# A nanobody against a bacterial lipoyl domain

The target was a bacterial lipoyl domain-containing protein, possibly just one domain of it. Its site combined a short helical segment with strands and their neighbouring loops.

Target sequence: MDVTVHGDLLGDEEEAELTAWLVADGTAVESGQPIAELETGKASVEFTAPAAGTLSILVGAGEVVAADTVVARLA

Starting nanobody: QVQLVESGGGSVQAGGSLRLSCAASGSTLRDYTIGWFRQAPGKEREGVAALRLNDGIRYYANSVKGRFTVSLDNAKNTVYLQMNSLKPEDTALYYCAAKSSRLKIKMDEEDFDYWGQGTQVTVSA

Folding the sequences together gives this model.
């Protein structure tokens, strides 16, 4: 299952910085668990796992991401 | 129809903490984003924090990041705003508001359909 930064998380912004992963790569997570932090010019958004599974990180902290970017996978 | 009632406001000295409550009735919160707005005298109302209940997405304005946190007590149908390390500039009337969770996680007050009457927070130097 892909973990995607959907555009509704960006508000009116086209991009955000993925500033932190709140869980380690390879960690089992639960649905709704906070897993990463995005930052725009005016706000911070903590987004959550869409399902339970083992998280495989694809995009590192510090990277700029746009809407519909796949940032991790769940298995 | 959702009804929202804020509580927990008061006076505290700088560096102190308060916890605001937003109790909801009339509908299940899962369908909503609950946001906290504040308005200081002579200023426009601004969004400070929100919780989208269907998926747990949290929003924090840069001015409060690291100091304020939002949480849910599902049994009480209540969203909390924990305010730590309070500053005099946090002095404001604080409102909770609700919008559909189908809308974007942004704090445009025009998107919020239901509003509480507000609770005053006063932070002394």
């Amino acid at each position: 299952m892909d973990v995607t930064v959907h555009g509704d998380l960006l508000g009116d912004e086209e991009e955000a910085e993925l500033t932190a992963w709140l869980v380690a790569d390879g960690t089992a997570v639960e649905s709704g668990q906070p897993i990463a932090e995005l930052e725009t010019g005016k706000a911070s958004v903590e987004f959550t796992a869409p399902a339970a599974g083992t998280l495989s990180i694809l995009v590192g902290a510090g990277e700029v991401v746009a809407a519909d970017t796949v940032v991790a996978r769940l298995a | 129809q959702v009804q929202l009632v804020e509580s927990g406001g008061g006076s505290v000295q700088a560096g102190g903490s308060l916890r605001l409550s937003c109790a909801a009735s009339g509908s299940t919160l899962r369908d909503y984003t609950i946001g906290w707005f504040r308005q200081a005298p002579g200023k426009e109302r601004e969004g400070v924090a929100a919780l989208r209940l269907n998926d747990g997405i949290r929003y924090y304005a840069n001015s409060v990041k690291g100091r304020f946190t939002v949480s849910l007590d599902n049994a009480k149908n209540t969203v909390y705003l924990q305010m730590n390390s309070l500053k005099p500039e946090d002095t404001a009337l604080y409102y909770c508001a609700a919008k559909s969770s189908r809308l974007k996680i942004k704090m445009d007050e025009e998107d919020f359909d239901y509003w509480g009457q507000g609770t005053q927070v006063t932070v002394s130097a």

Numbering is sequential along each chain, without an antibody scheme. All structures and effects here were computed, and real binding may differ.

At the start, the binder's CDR2 and adjoining framework lay along target residues 41–48, while CDR3 met the stretch from D8 to D12. Each candidate was made from the best design so far, the incumbent, and compared with it.

## 1. Y59->V

Y59->V left the ranking about the same. In CDR2, tyrosine had rested against target A43, whereas valine touched V45. Binder N62 picked up A43, but CDR3 lost hydrogen bonds to target D8 and G11. The ring appeared dispensable, and the starting design stayed.

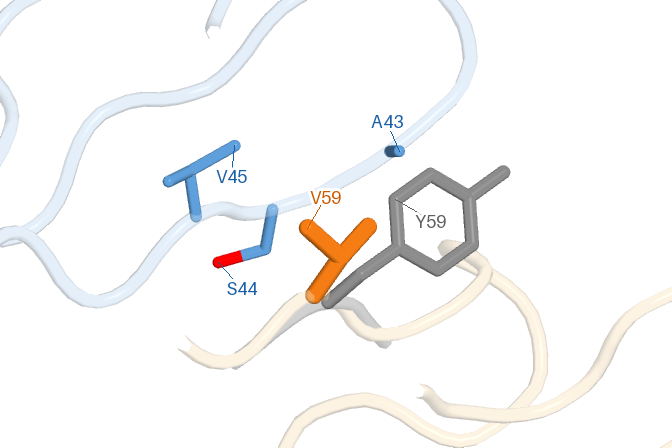
Y59->V near target A43, S44 and V45, with the old side chain gray, the new one orange and target residues blue. Each close-up shows one of several predicted models, with close polar atoms joined by dashes; the text counts only contacts that most of the models share.

## 2. G56->L

With G56->L, the modelled interaction got stronger. This CDR2 glycine had only grazed target E46 and T48, while leucine packed against target G32. The added nonpolar surface may have helped, and the candidate became the incumbent.

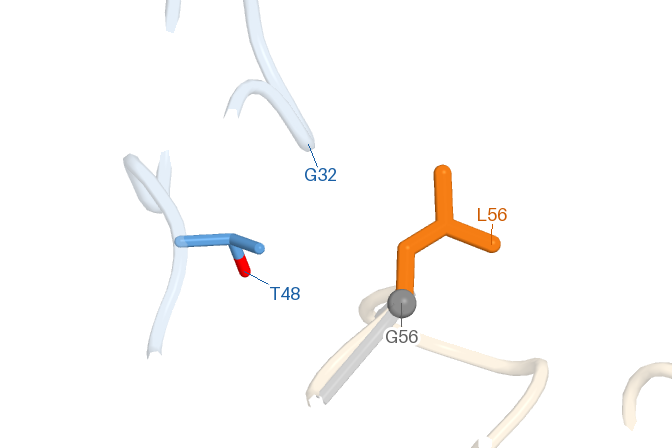
G56->L with target G32 and T48.

## 3. K106->P

K106->P ranked better. The CDR3 lysine had touched target G11 and formed a salt bridge with D12; proline instead nestled against L9, L10 and G11. Its rigid, nonpolar ring plausibly suited those leucines.

Elsewhere, binder I57 reached target T48, and binder D108 no longer sat near the like charge of D12, although L56 lost its packing on G32. Proline was carried forward.

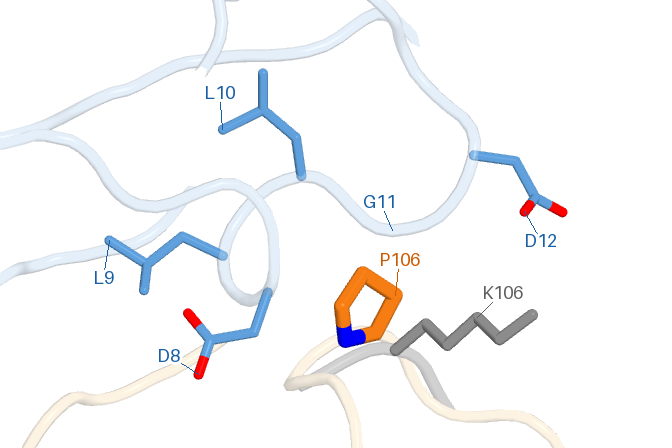
K106->P beside target D8 through D12.

## 4. I57->L/R58->K/K104->R

The predicted effect of I57->L/R58->K/K104->R was strongly negative. In CDR2, L57 kept target L9 and F47 but exchanged T48 for V45, and K58 added a salt bridge to E46. In CDR3, R104 gave up G11 and paired with D12. The new charge pairs did not rescue the candidate, and no single change could be blamed.

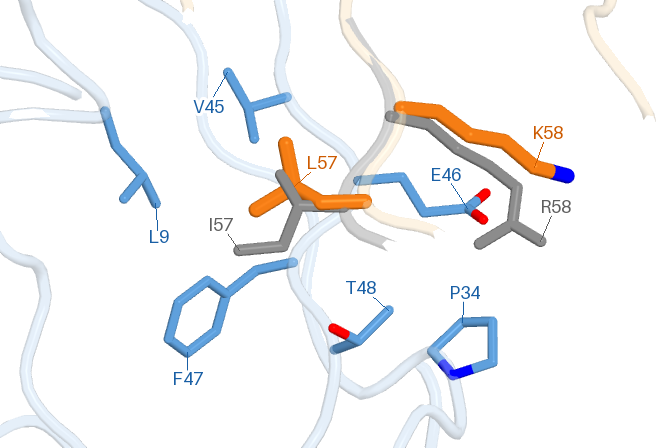
I57->L and R58->K among target L9, V45, E46, F47 and T48.

## 5. R58->K/R102->D/I105->L

R58->K/R102->D/I105->L was predicted to bind more tightly and became the incumbent. K58 again bridged to target E46 while retaining the backbone hydrogen bond. In CDR3, L105 kept its backbone bond to target D8 and extended its packing from L9 to V45. Position 102 made no lasting contact with either side chain.

Credit could not be divided here, but the shared K58 suggested that the previous candidate had suffered from L57, R104 or both.

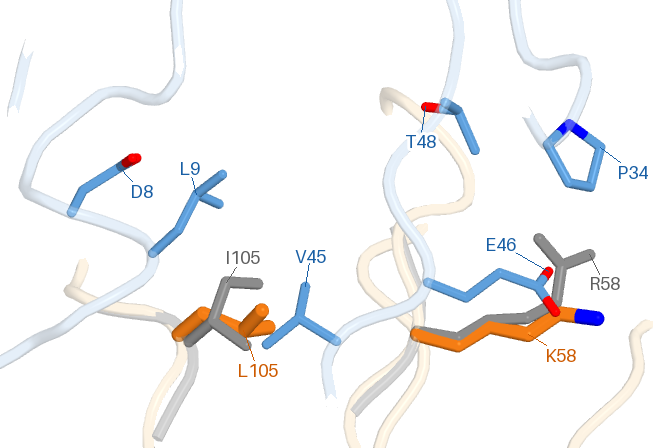
R58->K and I105->L with target D8, L9, V45 and E46.

## 6. D55->E

D55->E ranked far worse. The CDR2 aspartate had hydrogen-bonded through its backbone to target T48, and with glutamate the complex could not be placed reliably. The charge was unchanged, so the longer side chain may have disturbed the loop, though the contacts did not show how.

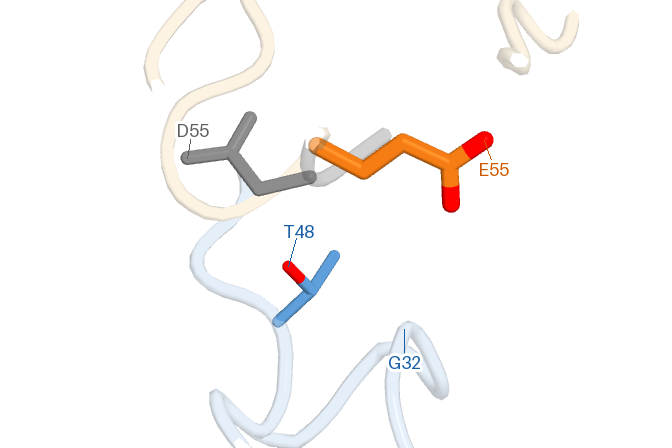
D55->E near target G32 and T48.

## 7. P106->W

The modelled interaction got weaker with P106->W. Tryptophan still touched target L10 and G11 but lost L9. A large aromatic ring seemed to fit this surface less well than proline, which stayed.

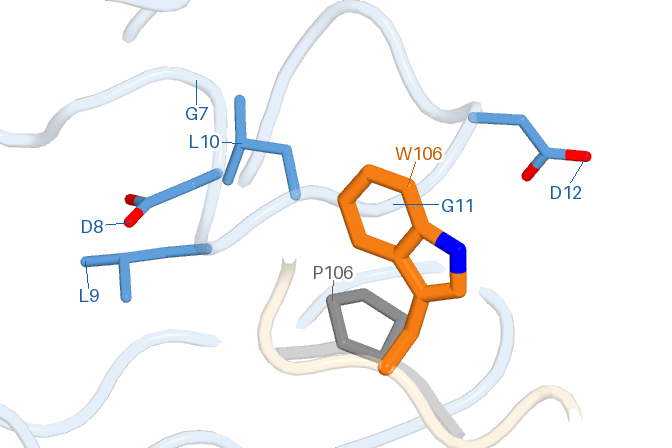
P106->W alongside target L9, L10 and G11.

## 8. D55->K/I57->L/P106->Y

For D55->K/I57->L/P106->Y, the predicted effect was severely negative. The candidate reversed a CDR2 charge and altered both binder residues 57 and 106, which had packed against target L9. No dependable binding geometry emerged, so the changes could not be judged separately.

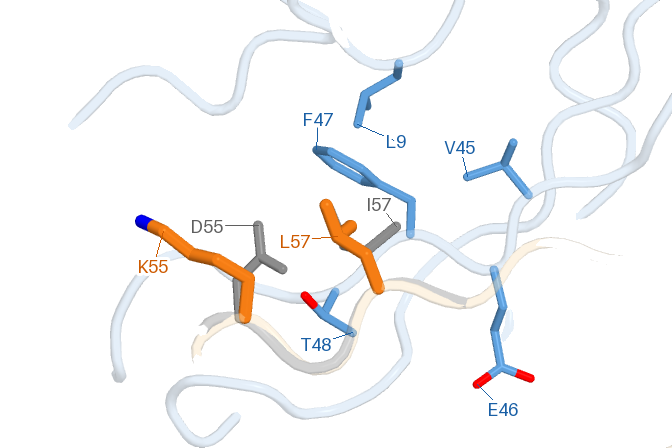
I57->L and D55->K, laid onto the incumbent's pose, near target L9, F47 and T48.

## 9. R52->F

R52->F was predicted to bind much more weakly. The CDR2 arginine had formed a salt bridge with target D8, which uncharged phenylalanine could not replace; it found no steady partner. Binder L56 gained backbone bonds to T48, but I57 lost that residue and K58 lost its bridge to E46. The arginine probably helped to position the whole loop.

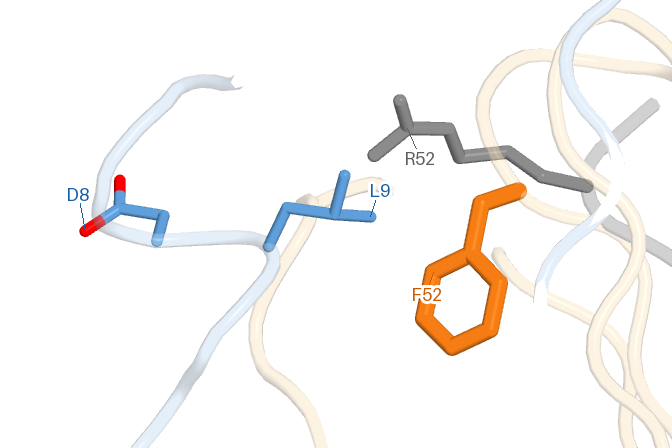
R52->F facing target D8 and L9.

## 10. P106->R

P106->R made no appreciable difference to the ranking. Arginine traded proline's packing on target L9, L10 and G11 for a salt bridge with D12, and binder K104 slipped off D8. The gain and losses apparently balanced, and proline remained.

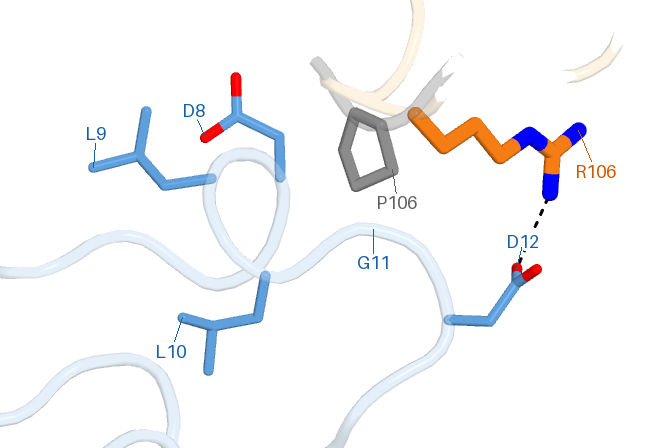
P106->R with target L9, L10, G11 and D12.

## 11. Y59->T

Y59->T ranked level with the incumbent and was not kept. Threonine replaced the packing on target A43 with a hydrogen bond to the backbone of S44, while framework N62 lost bonds to target K42 and A43. As with valine, a smaller side chain rearranged contacts without a net benefit.

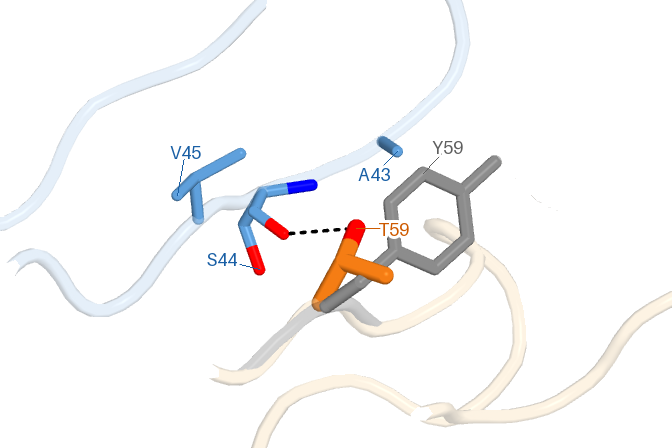
Y59->T beside target A43, S44 and V45.

## 12. D55->E/K58->L/K104->R

D55->E/K58->L/K104->R ranked much worse. Its orientation on the target was uncertain, leaving no new contacts to interpret. Leucine could not supply K58's charge pairing with target E46, but E55 alone had already caused a similar collapse, so the other changes' roles stayed unclear.

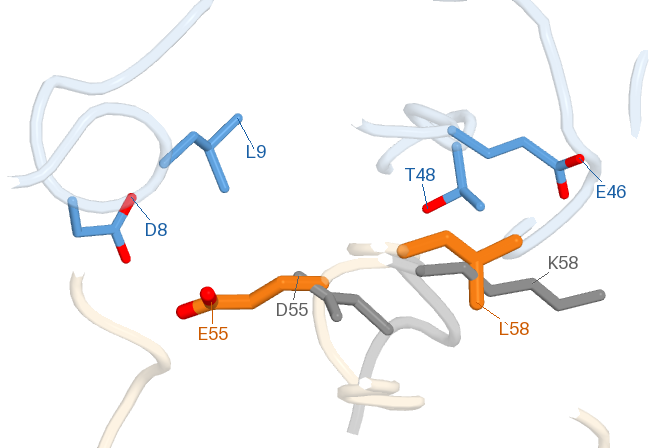
K58->L and D55->E, superposed on the incumbent's pose, with target E46 and T48.

## 13. D55->G/L56->P/I57->Y

With D55->G/L56->P/I57->Y, the modelled interaction got far weaker, and no trustworthy arrangement was found. D55 had bonded to target T48, L56 had only brushed the surface, and I57 had packed against L9, F47 and T48. Flexible glycine, rigid proline and bulky tyrosine in succession may have reshaped this part of CDR2.

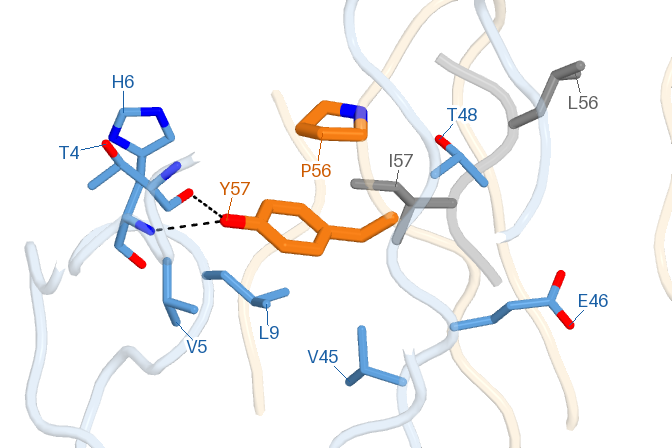
I57->Y and L56->P near target L9, V45, E46 and T48.

## 14. L56->T/K104->I/L105->A

The predicted effect of L56->T/K104->I/L105->A was large and negative. T56 stayed as peripheral as leucine, and I104 moved from target D8 to G11. A105 lost the backbone bond to D8 and the packing on L9 and V45, while binder P106 came away from L9 and L10. Shrinking residue 105 may have loosened CDR3, although that change was not tested alone.

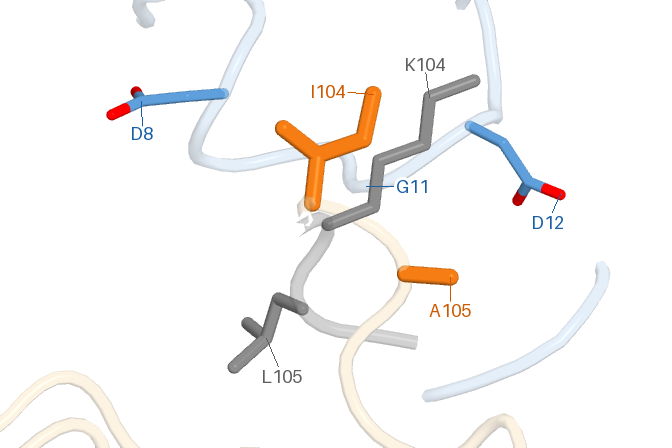
L105->A and K104->I with target D8, G11 and D12, the old binder laid onto the new pose.

## 15. K58->R

K58->R, a return to the starting residue, ranked far worse. Arginine preserved the backbone bond and packing with target E46 but did not form the salt bridge. This isolated one change from candidate 5 and supported lysine's contribution, probably through better placement of its charge.

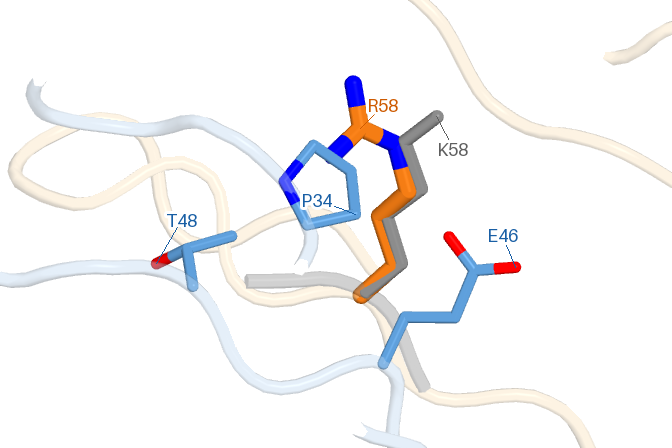
K58->R with target P34, E46 and T48.

## 16. R52->K/D55->E/P106->V

R52->K/D55->E/P106->V was expected to bind far more weakly. Despite its positive charge, K52 did not hold target D8. V106 lost L9 and L10, only skimming G11 and D12. E55 kept the backbone bond to T48, showing that glutamate did not necessarily break it. Any of these changes could have contributed.

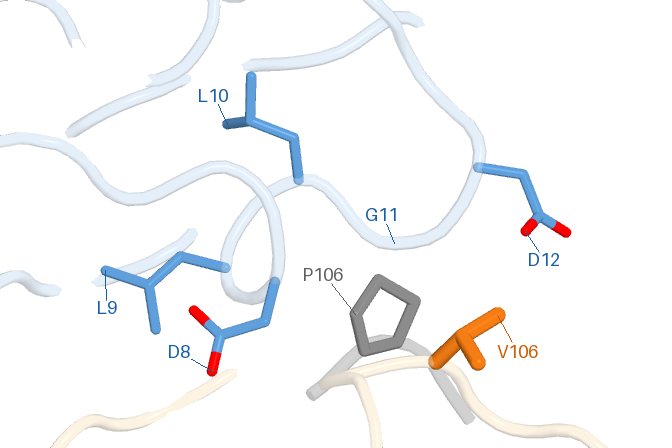
P106->V beside target D8 through D12.

## The resulting design

The best design was candidate 5, which carried G56->L/R58->K/R102->D/I105->L/K106->P. It ranked far better than the start, and its interface was predicted with confidence.

Final nanobody: QVQLVESGGGSVQAGGSLRLSCAASGSTLRDYTIGWFRQAPGKEREGVAALRLNDLIKYYANSVKGRFTVSLDNAKNTVYLQMNSLKPEDTALYYCAAKSSDLKLPMDEEDFDYWGQGTQVTVSA

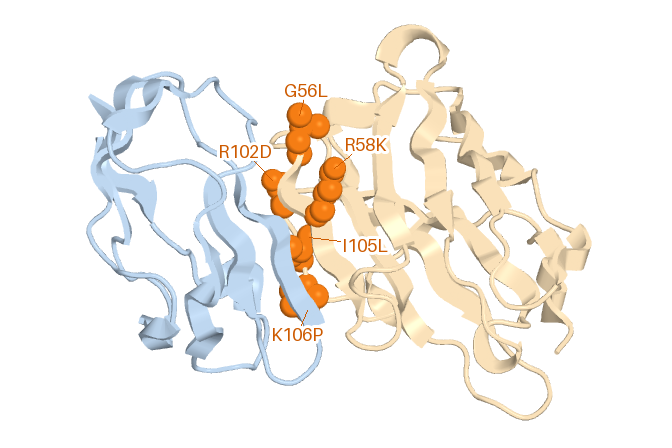
The whole final complex, with the target pale blue, the binder pale orange and side chains that differ from the start as orange spheres.

## What this target wants

The predictions favored specific positive side chains opposite the target's acids: arginine at binder position 52 for D8, and lysine at 58 for E46. Framework K65 paired with target E37 and E39, while binder K58, Y60 and N62 made backbone bonds with E46, S44 and K42. Those framework residues were never varied.

Around target L9, the favored design placed medium-sized nonpolar residues: I57, L105 and P106. Arginine was an equally ranked alternative at 106. Leucine was preferred to glycine at 56 despite little final contact, and position 59 tolerated valine or threonine.

The predictions argued against tryptophan at 106, phenylalanine at 52, arginine at 58 and glutamate at 55. Every candidate that replaced D55, I57 or K104 ranked far worse, though the last two were only changed in combinations. Even substitutions that preserved charge could carry a large predicted cost.